Side-chain replacements in a minibinder against a Rab-GAP TBC domain

The target is a Rab-GAP TBC domain-containing protein from Stramenopiles.

Target sequence: MQDIEADSYWCLTKLLDDIQVGVHPGLQRMVQRMEDLVRRCDGDLHGHIVETEQVQFVQFAFRWMNCLLMRECPLGAIVRLWDTYLCEESGFESFHVYVCAAILMTFGDQLKEMQFQDLVLFLQKLPTNEWAEDDIEPLLSRAYILQTYFADAPNHIPHK

Starting binder sequence: PSRGERLAMRAAELRRQFAVVLVRYLRDGRSSPGLLAELQRLSDAHVETYERAEEAFAEEAAQ

All structures and binding outcomes here are computed predictions, and none has been measured.

Candidate 1 makes the binder replacements R16T and L22M in helix 1 and E54K in helix 2. R16 grazes target D17, L22 rests against target V79 and W82, and E54 forms a salt bridge with target R63. The predicted consequence for complex formation is a large loss. T16 hydrogen-bonds to D17 and M22 keeps the leucine's partners, but the binder shifts. K54 lies near target R71, so repulsion may contribute.

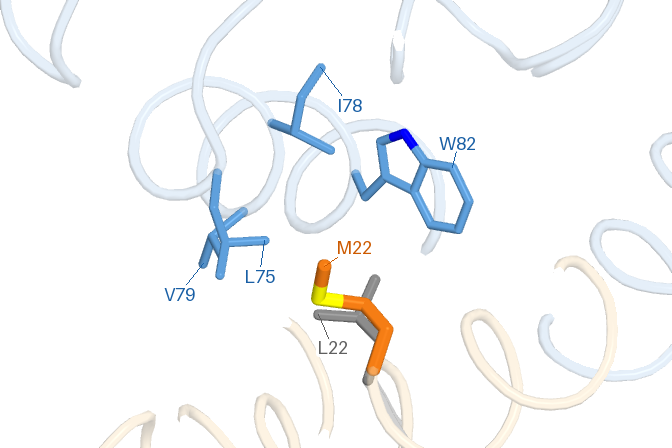
L22M beside target V79 and W82, with the old side chain gray, the new one orange and target residues blue. These views use one predicted model apiece and draw its polar contacts as dashes; only those that persist from model to model count as bonds in the text.

Candidate 2 applies R15M and A53S to the starting design. R15, in helix 1, hydrogen-bonds to the backbone of target N66 and touches L68, M70 and W82; A53, in helix 2, has no stable partner. What the pair does is boost predicted binding, and it becomes the current lead. M15 trades the hydrogen bond for contact with target C67, while S53 stays unengaged. Methionine probably suits this hydrophobic patch because it fills space without burying a charge.

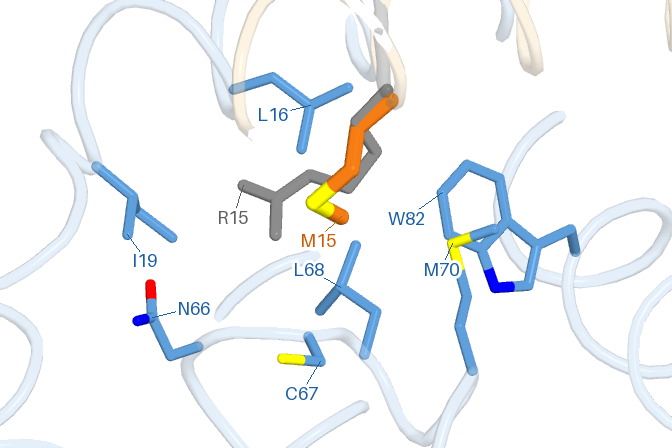
R15M with target N66, C67, L68, M70 and W82.

Candidate 3 tries F18M and V20N in helix 1. F18 nestles among target M70, L75, I78 and W82, whereas V20 makes no lasting contact. Predicted outcome: a large loss of affinity. M18 reaches only M70, and N20 finds no partner. A flexible chain seems a poor substitute for the broad ring, although N20 may share the cost.

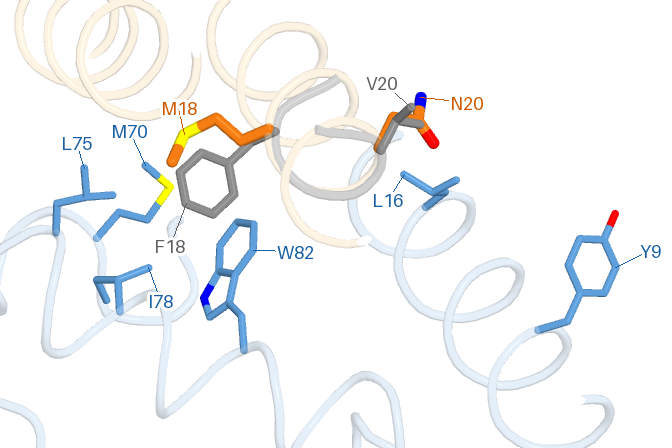
F18M and V20N with target Y9, M70, L75, I78 and W82.

Candidate 4 carries R16N and L26K in helix 1, where R16 now touches target L16 and L26 lies against target D83. The predicted binding verdict is unfavorable. N16 touches target L12 and L16, and K26 forms a salt bridge with D83, while binder V23 loses target L86. The new charge pair may not repay the cost of stripping water from it.

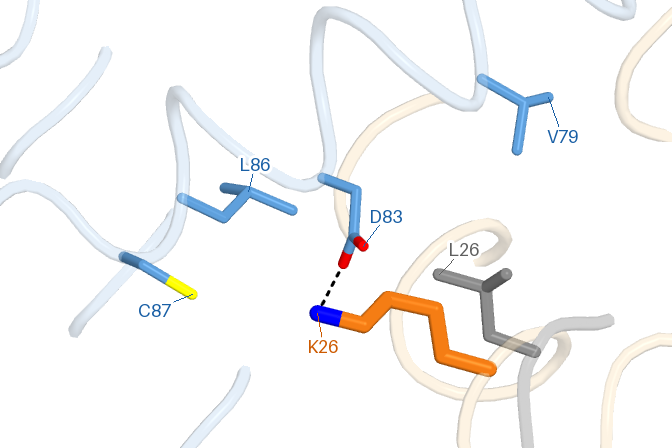
L26K with target V79, D83 and L86.

Candidate 5 combines R16K with L36M and V47S in helix 2. The old residues touch target L16, L75 and R71, respectively. For complex formation, the model predicts a gain, and all three carry forward in the current lead. K16 adds a salt bridge to target D17, and M36 stays on L75. S47 and binder S43 hydrogen-bond to R71, while binder E51 and E54 lose their salt bridges. The new polar pairings may help, but no single replacement can take the credit.

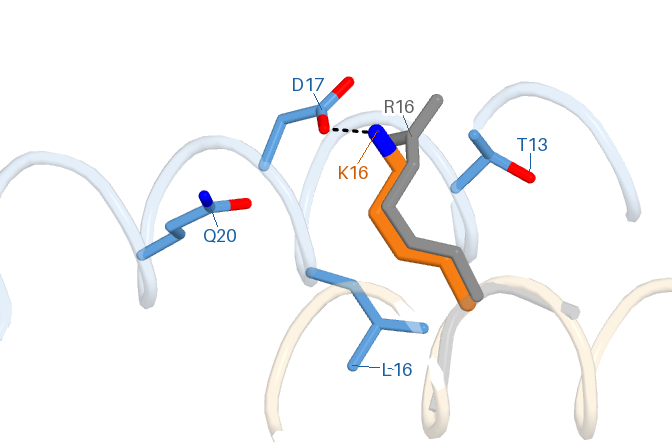
R16K with target L16 and D17.

Candidate 6 introduces K16Q and E51K. K16 touches target L16 and pairs with D17; E51, in helix 2, no longer has a steady partner. Together they leave predicted binding about as it was, so the current lead stands. Q16 hydrogen-bonds to the L16 backbone and touches target I19, while K51 remains free. The D17 salt bridge appears replaceable.

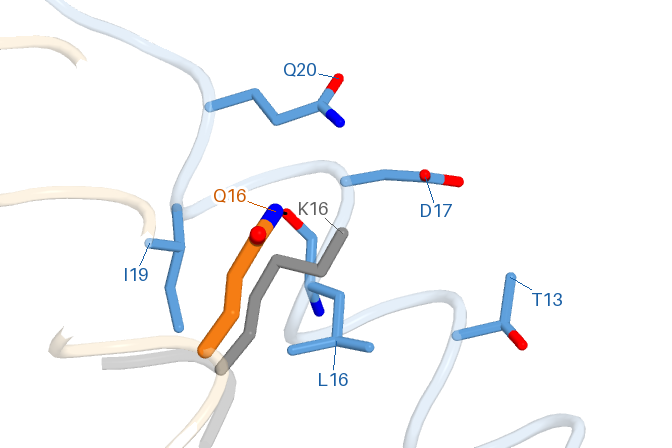
K16Q with target L16, D17 and I19.

Candidate 7 makes F18L and A19P, changing the ring that spans target M70, L75, I78 and W82 and the alanine beside target L12. Predicted affinity falls steeply. L18 retains only M70 and W82, P19 loses L12, and the binder shifts. Proline lacks the backbone NH that a helix needs, so distortion plausibly compounds the poorer packing.

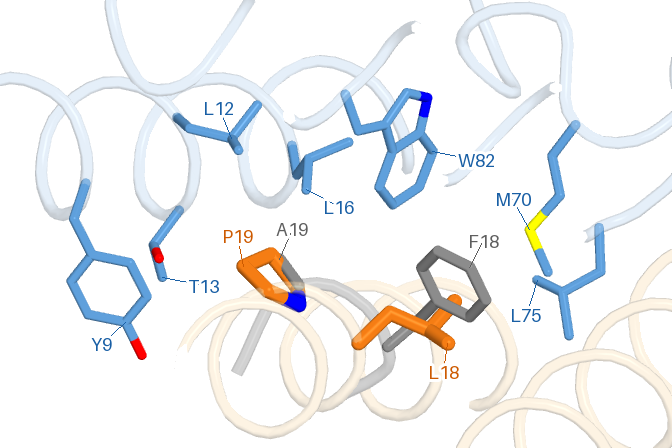
F18L and A19P with target L12, M70, L75 and W82.

Candidate 8 tests L22A and S43P. In the current lead, L22 contacts target V79, W82 and L86, and S43, in helix 2, hydrogen-bonds to target R71. The verdict on predicted binding is strongly unfavorable. The model cannot place this binder reliably, so its contacts are unknown. A cavity at 22 and a helix disrupted by proline are both reasonable suspects.

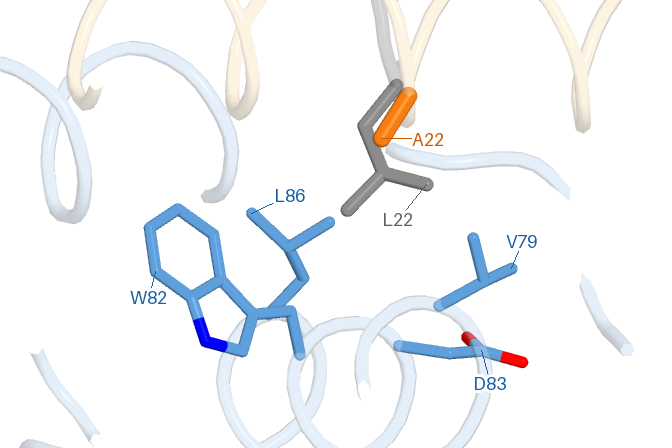
L22A laid onto the earlier design's pose, with target V79, W82 and L86.

Candidate 9 pairs F18L with E54K. F18 occupies its hydrophobic pocket, while E54 only brushes target R63. The computed consequence for the complex is a large loss. L18 again misses target L75 and I78, and K54 brings positive charge near R63. Poorer filling and repulsion could both matter.

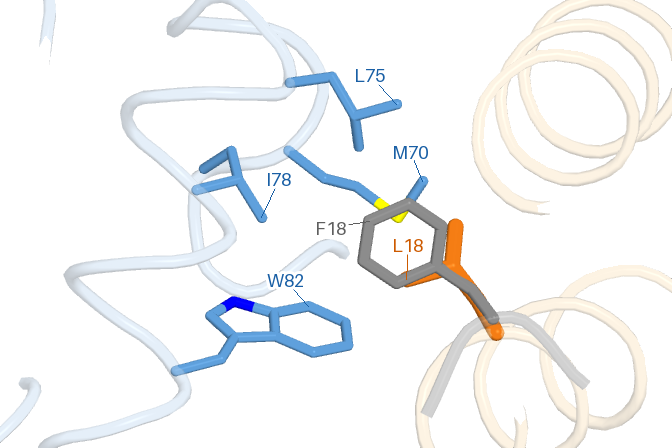
F18L with target M70, L75, I78 and W82.

Candidate 10 brings in L26F and S47D. L26 touches target D83, and S47 hydrogen-bonds to target R71. Their effect is to leave predicted binding essentially unchanged, and neither is kept. F26 additionally reaches target V79 and L86, and D47 forms a salt bridge with R71. However, binder Y25 loses V79 and S43 loses its hydrogen bonds, so gains and losses may cancel.

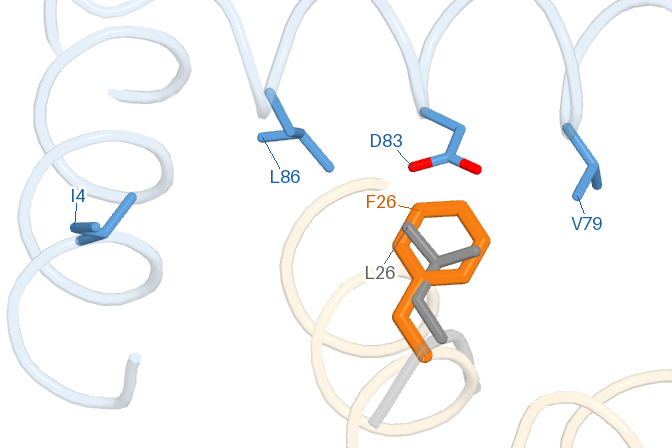
L26F with target V79, D83 and L86.

Candidate 11 makes F18V and Y50F. F18 lies between target M70, L75, I78 and W82, and Y50, in helix 2, leans on target R63 and C67. The prediction is a loss of affinity. F50 keeps both partners and adds target R71, but V18 holds only M70 and W82. The underfilled pocket is the likelier cause, though the missing tyrosine hydroxyl is not tested alone.

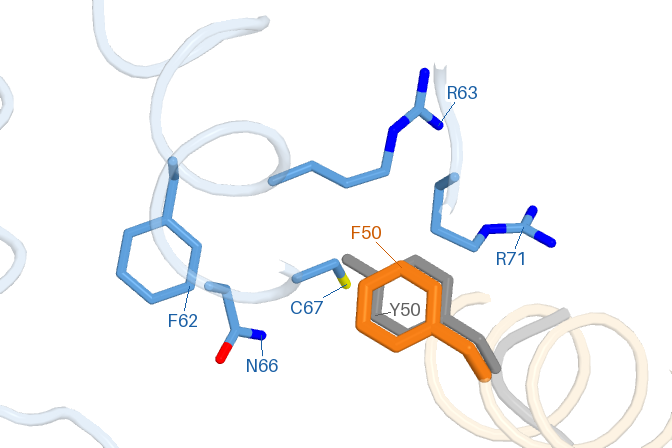
Y50F with target R63, C67 and R71.

Candidate 12 combines M9H, R30L and H46L. M9 skims target Q20, and R30, in the loop, forms salt bridges with target D83 and E133. H46, in helix 2, touches target C67, M70 and R71 and hydrogen-bonds to the last. Here the predicted binding verdict is heavily unfavorable. H9 and L30 have no stable partners, L46 keeps only M70, and binder S43 and S47 lose their hydrogen bonds to R71. Weakening two polar sites at once probably contributes.

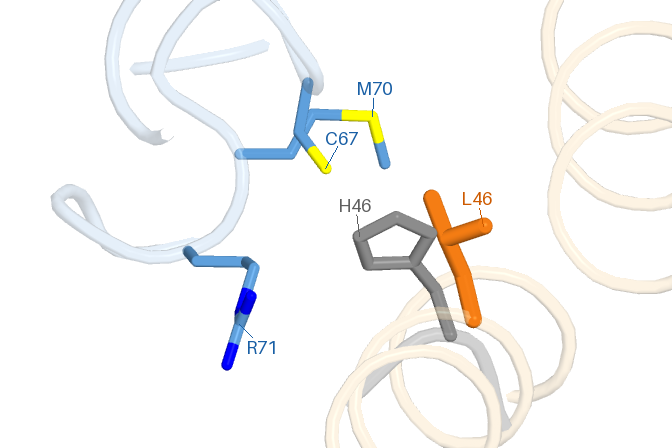
H46L with target C67, M70 and R71.

Candidate 13 tries R27W, R30N and Q40V. R27, in helix 1, has a marginal contact with target E5, R30 pairs with target D83 and E133, and Q40, in helix 2, touches target L75. The expected consequence for complex formation is a loss. W27 settles against E5 and V40 stays on L75, but binder M36 loses L75 and N30 engages nothing. Short, neutral asparagine presumably cannot stand in for arginine at this acidic pair.

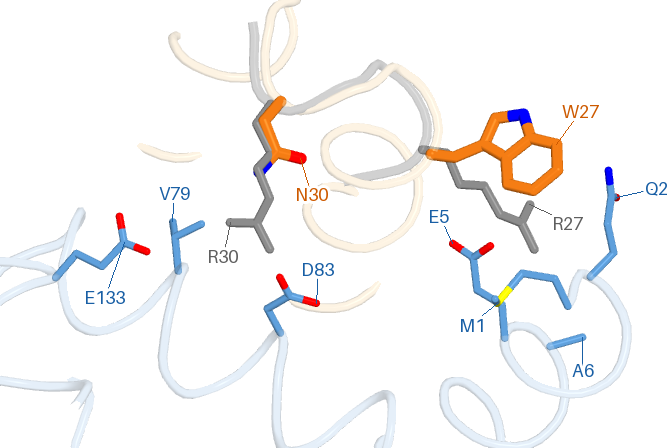
R27W and R30N with target E5, D83 and E133.

Candidate 14 carries K16Q and H46W. K16 pairs with target D17, and H46 sits against target C67, M70 and R71. These replacements sharply reduce predicted binding. Q16 keeps only target L16. W46 retains the histidine's neighbors, but both it and binder S43 lack hydrogen bonds to R71, and binder M15 loses target L68. Since K16Q was tolerated in candidate 6, tryptophan's bulk is the likelier problem.

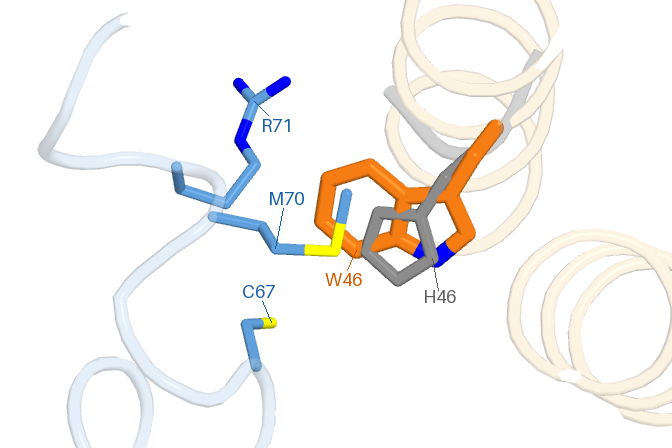
H46W with target C67, M70 and R71.

Candidate 15 introduces H46F and S47V, replacing two residues that hydrogen-bond to target R71. Predicted outcome: no real change in affinity, and the current lead stays. F46 touches target C67 and M70, V47 touches R71, and binder A8, A12 and Y50 reach target V21. Positions 43, 46 and 47 all lose their hydrogen bonds to R71, suggesting that nonpolar packing can substitute for them.

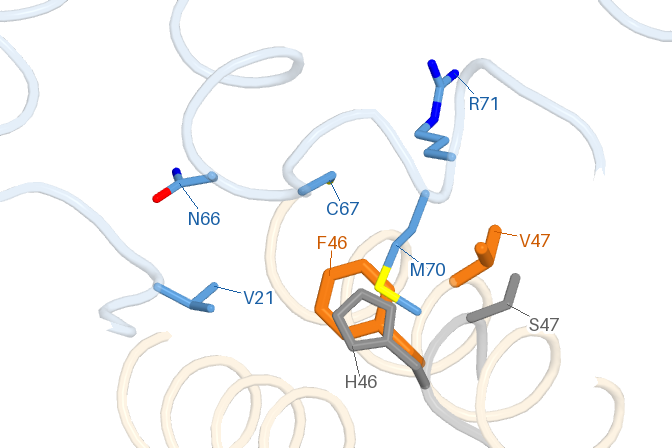
H46F and S47V with target V21, C67, M70 and R71.

Candidate 16 makes A19L, Y25L and Y50E. A19 touches target L12, Y25 in helix 1 touches target V79, and Y50 covers target R63 and C67. The computed binding verdict is very unfavorable. L19 adds target W82, L25 keeps V79, and E50 swaps R63 for R71, which loses its hydrogen bonds to binder S43 and H46. Crowding at 19 or removal of the two aromatic rings could be responsible; the contacts do not settle it.

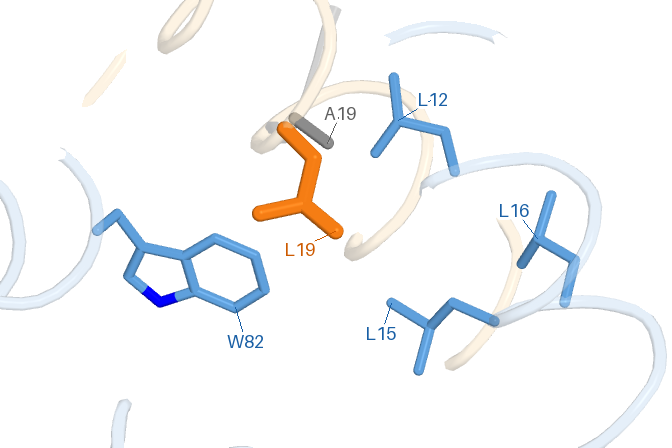
A19L with target L12, L16 and W82.

Candidate 17 combines F18A, at the hydrophobic pocket, with A19V, beside target L12. The predicted consequence for the complex is a loss. A18 scarcely reaches target M70, while V19 touches L12 and W82. Valine may partly offset the missing ring, but the contacts do not clearly explain why this fares less badly than the F18L candidates.

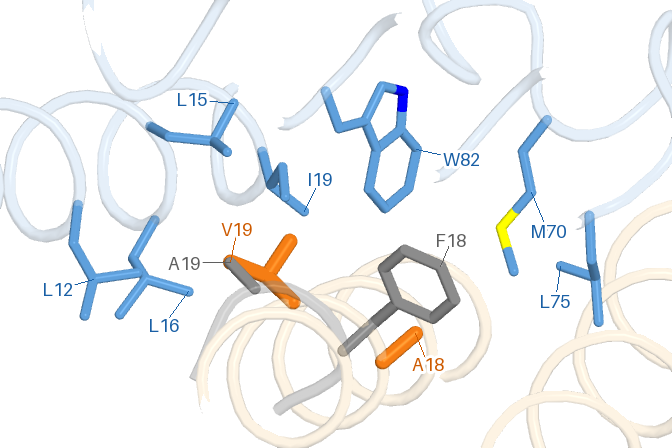
F18A and A19V with target L12, M70, L75 and W82.

The best design is candidate 5, which carries R15M, R16K, L36M, V47S and A53S. It has a confidently modelled interface and is predicted to bind far better than the starting design.

Final binder sequence: PSRGERLAMRAAELMKQFAVVLVRYLRDGRSSPGLMAELQRLSDAHSETYERSEEAFAEEAAQ

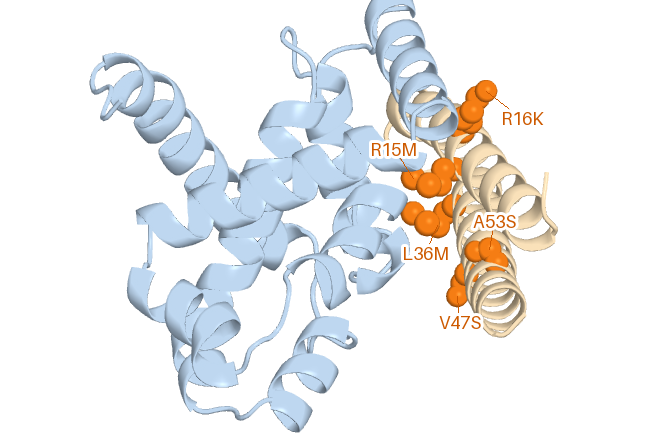
The final complex, with the target pale blue, the binder pale orange and side chains that differ from the start as orange spheres.

The predictions favor a hydrophobic center on the binder: methionine at 15, phenylalanine at 18 and leucine at 22, covering target M70, L75, I78, V79 and W82. They favor keeping a small residue at 19, an aromatic ring at 50, and arginine at 30 opposite target D83 and E133. Position 46 accommodates histidine, or phenylalanine alongside V47, whereas designs with leucine or tryptophan there fare poorly. Positions 16 and 47 allow more variety, and an added salt bridge alone is no assurance of better predicted binding.

The predictions argue against shrinking F18, putting proline in the interface helices, and placing lysine at 54 near target R63 and R71. Because every candidate changes several residues, these preferences are inferences from combinations.